A binder for this site on a bacterial DUF3775 domain-containing protein faced a mixed chemical problem. Aromatic and aliphatic side chains lay among charged ones, across both helices and loops, and covering such a surface means burying its greasy parts without stranding polar groups away from water.

The target sequence was: MLEISPAKVVHIIYQSREGGMAERELHAFIRGLNEDEQAHLVALAWVGRGVYEAEDFEEAVATAFAERSAPTDEYLMGMPHLAENLEAGLDAMGVDVSAVEDDFLRDH

The starting design, a 72-residue minibinder, was: MSRRELIREVRRLAEAIVAELMDLRREFRELERRGELSPDEADEKIEQVPDPIEVVIITSARARRELARAAR

A model of the two together, with the target as the first chain:
């Protein structure tokens, strides 16, 4: 079960693709997430990167909590291919990413 | 050096490594922001550097394996 809503993850995906001027807003958005949401976000990125399999998601979350040596926003925004990793992570966890993205685009 | 001191030192080294790797990433992102690297070029450079937290994950896995081995 994801503690971070797929809608928030899609928001991050689209903001990360904007680059440049949206950078400050994305930093603030990620810093505004609670600790559970931040850990799940990192775990999703790791599943998308292939560091953890989807079935090991809870272990990835536990690792994200244990290894908080860098702020989540700085870590993720420096990660290459963040948007692609988050999409792949959502997909691996069984989320209908296209549906969530369609809802996001309709509301914006 | 005691076991507790060794664990503290390993933790300190891991934190220092994370900080250094984060600094390298920050430098490449800054070059991208200034237009000196394209987004693809910055990603390529950053991919050549170990991920700050994956390094810690790998180190922890090695430590767990060594402890299991010593327990046999």
């Amino acid at each position: 079960m994801l503690e971070i809503s797929p809608a928030k993850v899609v928001h991050i995906i689209y903001q990360s693709r904007e680059g440049g001027m949206a950078e400050r807003e994305l930093h603030a958005f990620i810093r505004g997430l609670n600790e559970d949401e931040q850990a799940h976000l990192v775990a999703l990125a790791w599943v998308g990167r292939g560091v953890y399999e989807a079935e090991d998601f809870e272990e990835a979350v536990a690792t994200a909590f244990a290894e908080r040596s860098a702020p989540t926003d700085e870590y993720l925004m420096g990660m290459p291919h963040l948007a692609e990793n988050l999409e792949a992570g959502l997909d691996a966890m069984g989320v209908d990413v296209s549906a969530v993205e369609d809802d996001f685009l309709r509301d914006h | 050096m005691s076991r507790r001191e060794l664990i503290r030192e390993v933790r300190r080294l891991a934190e220092a490594i994370v900080a250094e790797l984060m600094d390298l990433r920050r430098e490449f992102r800054e070059l991208e922001r200034r237009g000196e690297l394209s987004p693809d070029e910055a990603d390529e450079k950053i991919e050549q550097v170990p991920d700050p937290i994956e390094v810690v994950i790998i180190t922890s896995a090695r430590a767990r394996r060594e402890l299991a081995r010593a327990a046999r």

All structures and binding effects described here were computed, not measured.

Once R29K was introduced in helix 1, the binder became a weaker one in the prediction. Neither version docked convincingly, so no contact could explain why lysine did worse than arginine despite keeping the charge. The starting sequence remained the working design.

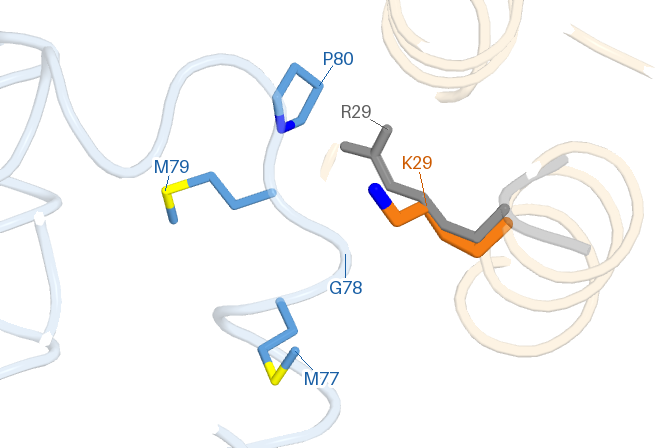
R29K is shown with the old side chain in gray, the new one in orange, and target M77, G78, M79 and P80 in blue. Here and below, any dashes link polar atoms that lie close in one sampled model; the text goes by what most predictions agree on, which may be fewer bonds.

With R25G, also in helix 1, the complex was predicted to be less stable. Glycine tends to loosen a helix, which may have contributed, but there was still no reliable binding mode to inspect. The arginine stayed.

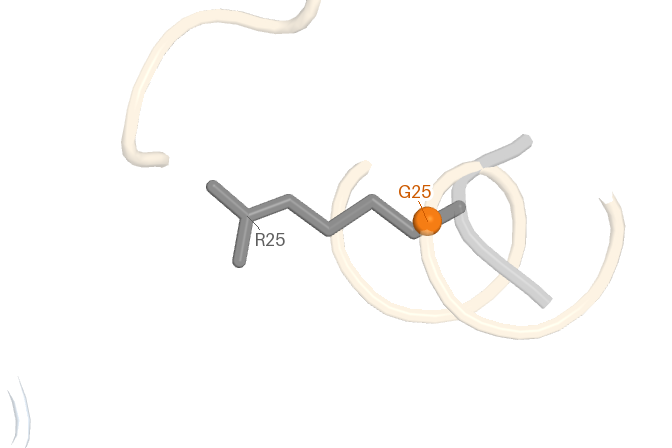
R25G is shown with the old binder laid onto the new pose and no target residue close enough to draw.

When P50Y was applied in helix 2, modelled binding strengthened greatly. The proline version had never settled on the target, whereas Y50 lay against target Y75, G78, M79 and P80 and hydrogen-bonded to the backbone of Y75 and M79. Tyrosine probably suited this junction of helix and loop because its ring covered nonpolar surface while its hydroxyl reached the main chain. This variant became the working design.

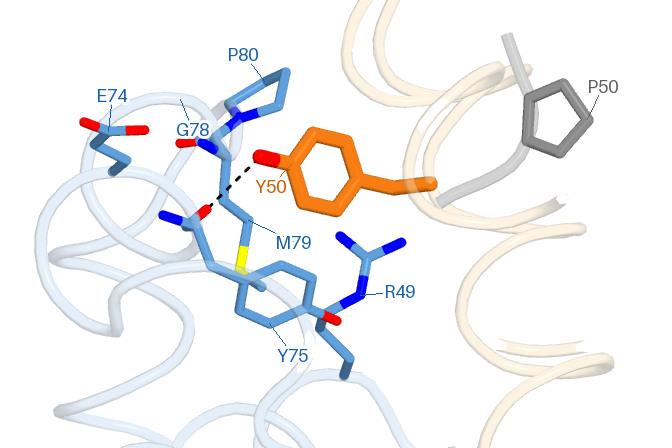
P50Y is shown among target R49, E74, Y75, G78, M79 and P80.

Benchmarked against that design, the E54M variant ranked lower for predicted binding. E54, in helix 2, had rested on target R49 and V51 and formed a salt bridge with R49. Methionine kept the packing and added target W46, while binder S60 gained a hydrogen bond to target E67. These additions apparently did not repay the lost charge pair.

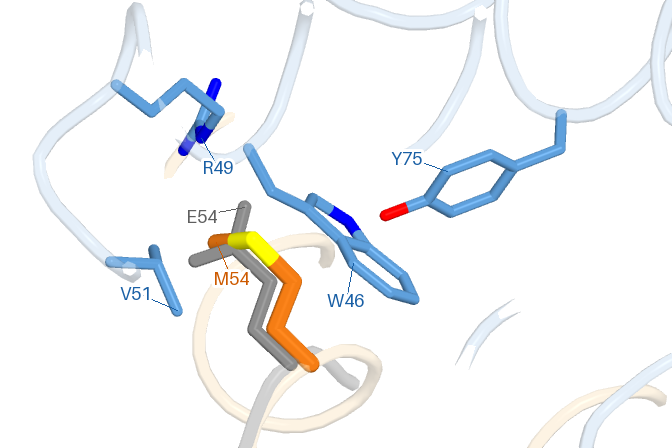
E54M is shown beside target W46, R49, V51 and Y75.

The binder bearing I46Y fell far short of the working design in the calculation. I46, in helix 2, had sat against target P80, and with tyrosine there the complex lost its defined arrangement. The larger ring may not have fitted against that loop.

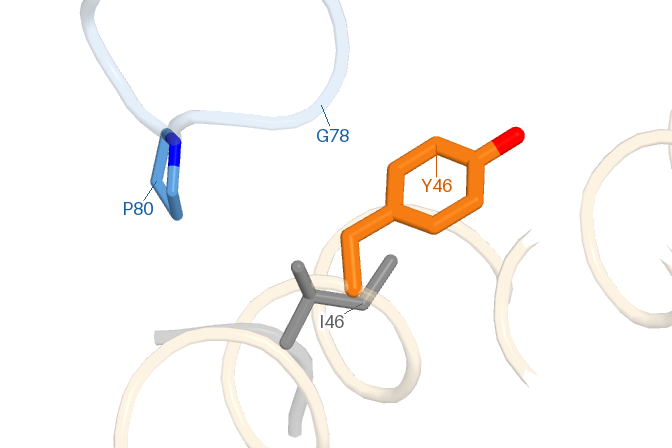
I46Y is shown near target G78 and P80.

Against the target, the E54V variant was predicted to perform far worse than the working design. Valine could not reproduce the salt bridge to target R49, and the binder could no longer be placed reliably. Its short, branched side chain probably also lacked the reach that had let methionine preserve the packing.

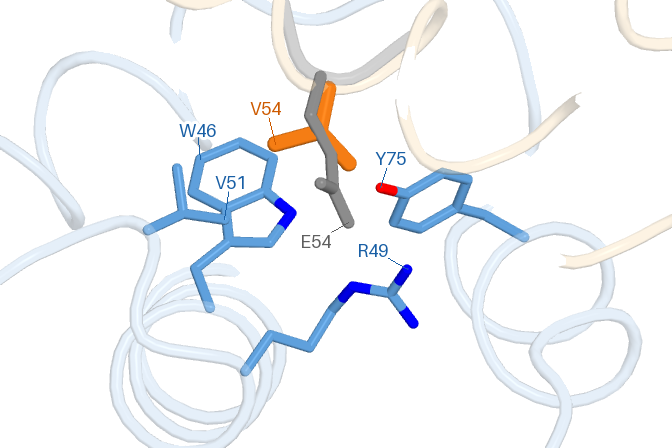
E54V is shown with target W46, R49, V51 and Y75.

Once A61V was introduced in helix 2, the design became a tighter binder in the model. Alanine had touched target T63 and E67, while valine met T63 and A66, plausibly fitting more snugly against that target helix. Elsewhere, binder E54 picked up target W46. The gain came even though binder R65 lost its salt bridge to target E59 and binder E15 approached the like charge of target E67. A61V joined P50Y in the working design.

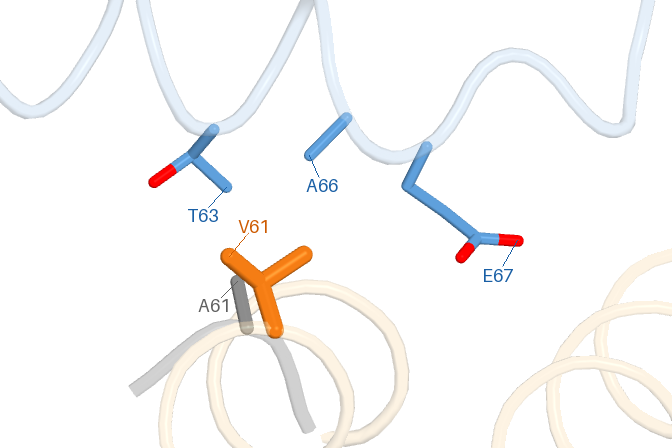
A61V is shown next to target T63, A66 and E67.

When this updated binder acquired E54M, the computed complex was again less stable. Glutamate already contacted target W46, R49 and V51, so methionine found no new partner and gave up the salt bridge to R49. Binder I53 also came away from target Y75.

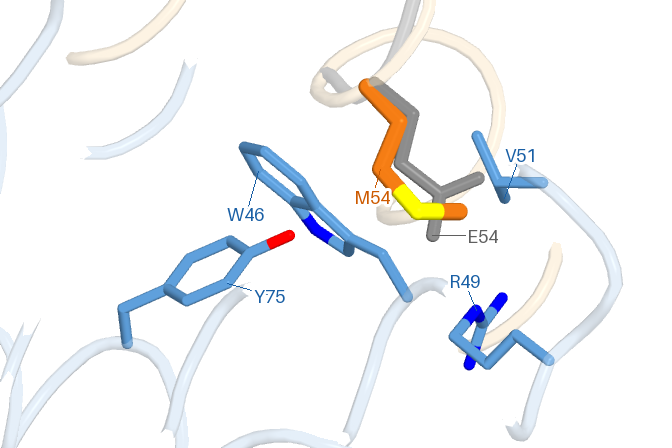
E54M is shown in the V61 background with target W46, R49, V51 and Y75.

With D43W applied in helix 2, the hold on the target was expected to weaken sharply. Aspartate had touched target P80, and tryptophan reached both P80 and H81. The contacts did not explain the loss, but broader coverage was clearly no guarantee of improvement.

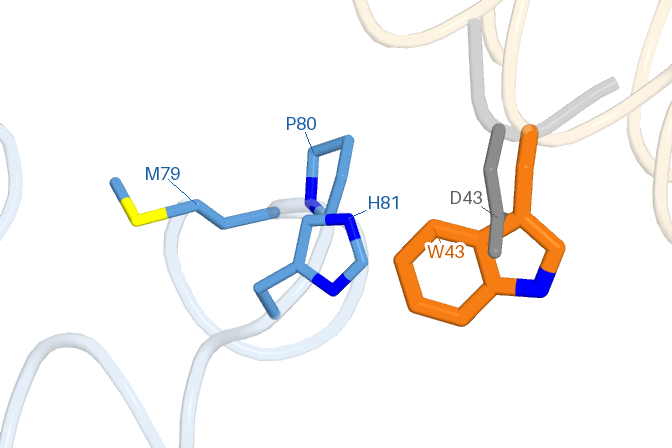
D43W is shown beside target M79, P80 and H81.

Compared with the working design, the E54K variant ranked far lower for predicted binding. Lysine put a positive charge where glutamate had paired with target R49, and no dependable docking remained. Repulsion in place of attraction was the likely cause.

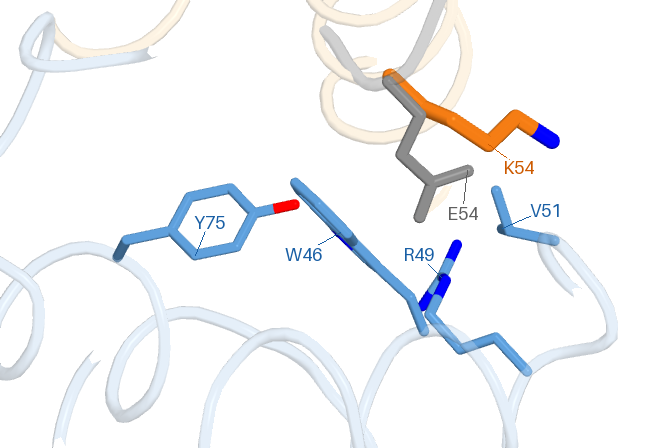
E54K is shown near target W46, R49, V51 and Y75.

The binder bearing E54Y underperformed the working design by a wide margin in the model. Tyrosine still lay on target W46 and V51 but lost both the packing and the salt bridge with R49. Every replacement tried here had removed the negative charge and done worse, which pointed to the carboxylate as the feature that mattered.

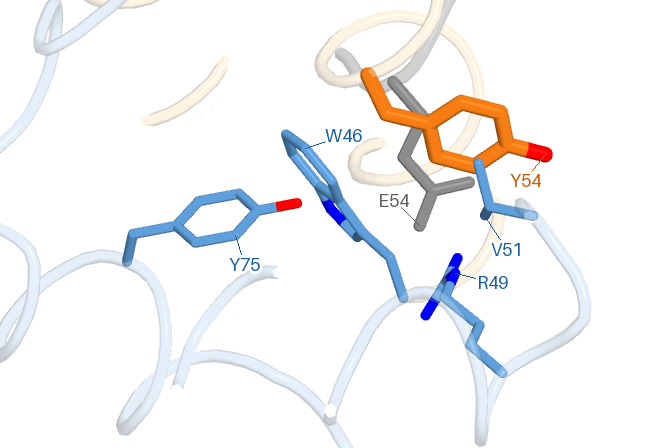
E54Y is shown among target W46, R49, V51 and Y75.

Against the target, the R25Y variant was computed to perform much worse than the working design. In the docked binder, R25 had reached from helix 1 to hydrogen-bond with the backbone of target E74 and touch G78. Tyrosine kept only the G78 contact. Binder Y50 also lost its hydrogen bond to target M79, and binder D43 and E54 parted from target P80 and V51, respectively, suggesting that the whole interface had shifted.

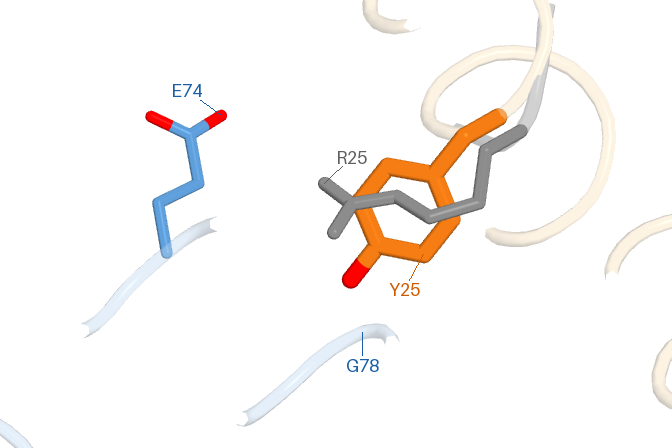
R25Y is shown with target E74 and G78.

Once Y50V was introduced, the binder became far weaker by prediction. Valine made no persistent contact, forfeiting tyrosine's packing and its hydrogen bonds to the backbone of target Y75 and M79. Helix 1 changed partners too: R25 moved from the backbone of target E74 to that of Y75, R29 bonded to the backbone of target G78, and E15 left target E67 and S69. The earlier gain at position 50 thus seemed to owe much to tyrosine itself, beyond the removal of proline.

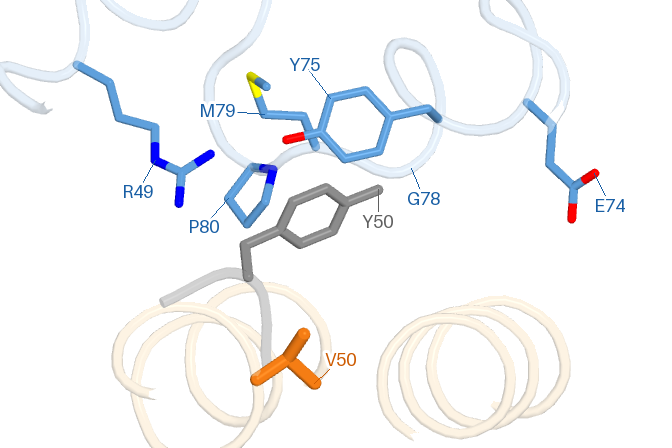
Y50V is shown among target R49, E74, Y75, G78, M79 and P80.

With I58W in helix 2, the complex was expected to be much less stable. Isoleucine had leaned on target Y52, whereas the tryptophan variant found no well-defined seat. The indole was probably too bulky for that space.

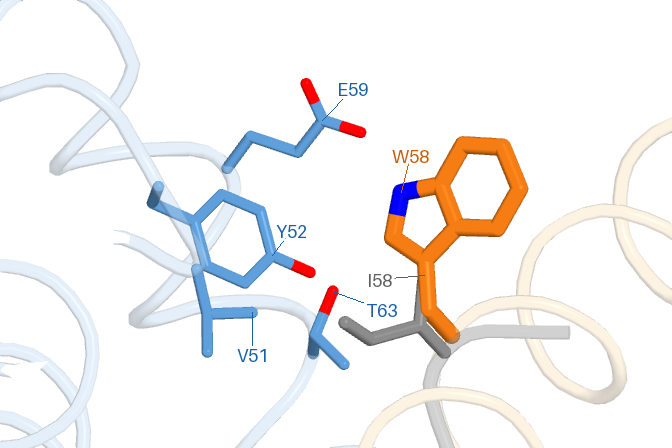
I58W is shown near target V51, Y52, E59 and T63.

When R26F was applied in helix 1, predicted binding strengthened. Arginine had only grazed target E74, and phenylalanine had no lasting contact with the target at all. Meanwhile binder E47 gained packing against target H81, and binder R25 lost its contact with target G78. The benefit was presumably indirect, since these contacts offered no clear explanation. R26F was carried into the working design.

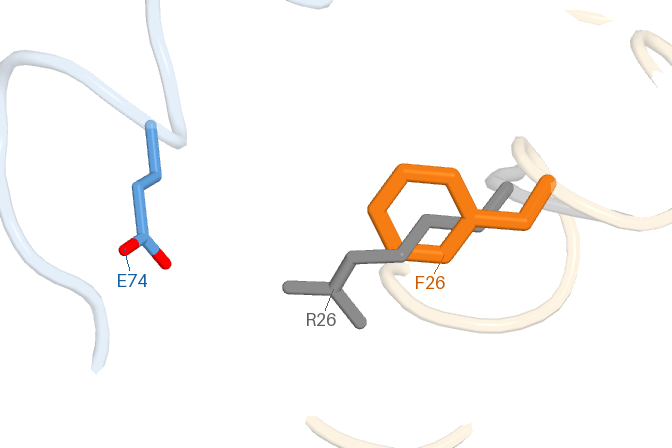
R26F is shown with target E74.

Benchmarked against that design, the I57L variant ranked lower for modelled binding. Both isomers reached from helix 2 to target W46 and E67, so a change of partners could not account for it. The branching of isoleucine may simply have fitted better, and I57 was retained.

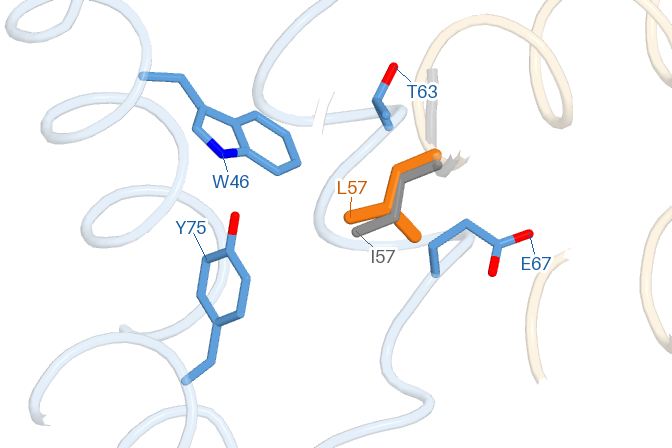
I57L is shown beside target W46, T63, E67 and Y75.

The best design overall combined R26F, P50Y and A61V. It ranked far above the start for predicted binding and had a confidently modelled interface.

Its sequence was: MSRRELIREVRRLAEAIVAELMDLRFEFRELERRGELSPDEADEKIEQVYDPIEVVIITSVRARRELARAAR

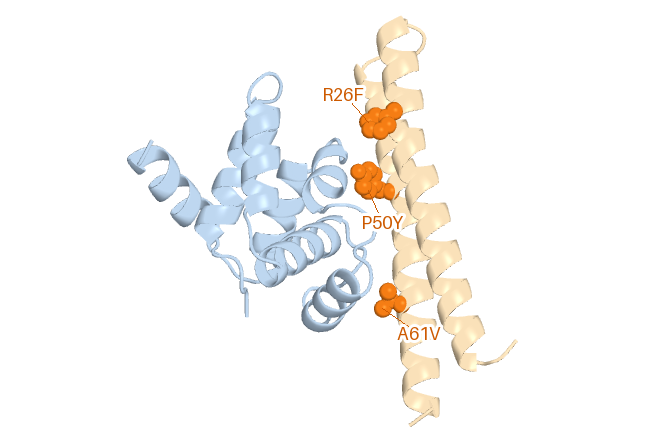
The whole final complex is shown with the target in pale blue, the binder in pale orange, and the side chains from R26F, P50Y and A61V as orange spheres.

The predictions favored a binder that engaged this target mainly through helix 2. They called for tyrosine at position 50, with its ring on target Y75, G78 and M79 and its hydroxyl at the backbone, and for glutamate at 54, paired with target R49. Around these they preferred branched aliphatic side chains: I46 on target P80, I57 on target W46, I58 on target Y52, and V61 on target T63 and A66. In helix 1 they favored arginine at 25, reaching the backbone of target E74, and phenylalanine at 26, for reasons that remained unclear.

Other contacts in the final model were never tested by replacement. Binder M22 and I53 lay against target Y75, binder E47 and D51 formed salt bridges with target R49, and binder R62 and R64 paired with target E59 and E67, respectively. The predictions argued against removing or reversing the charge at binder position 54, shrinking Y50, giving up R25, swapping I57 for leucine, or putting large aromatic rings at 43, 46 or 58.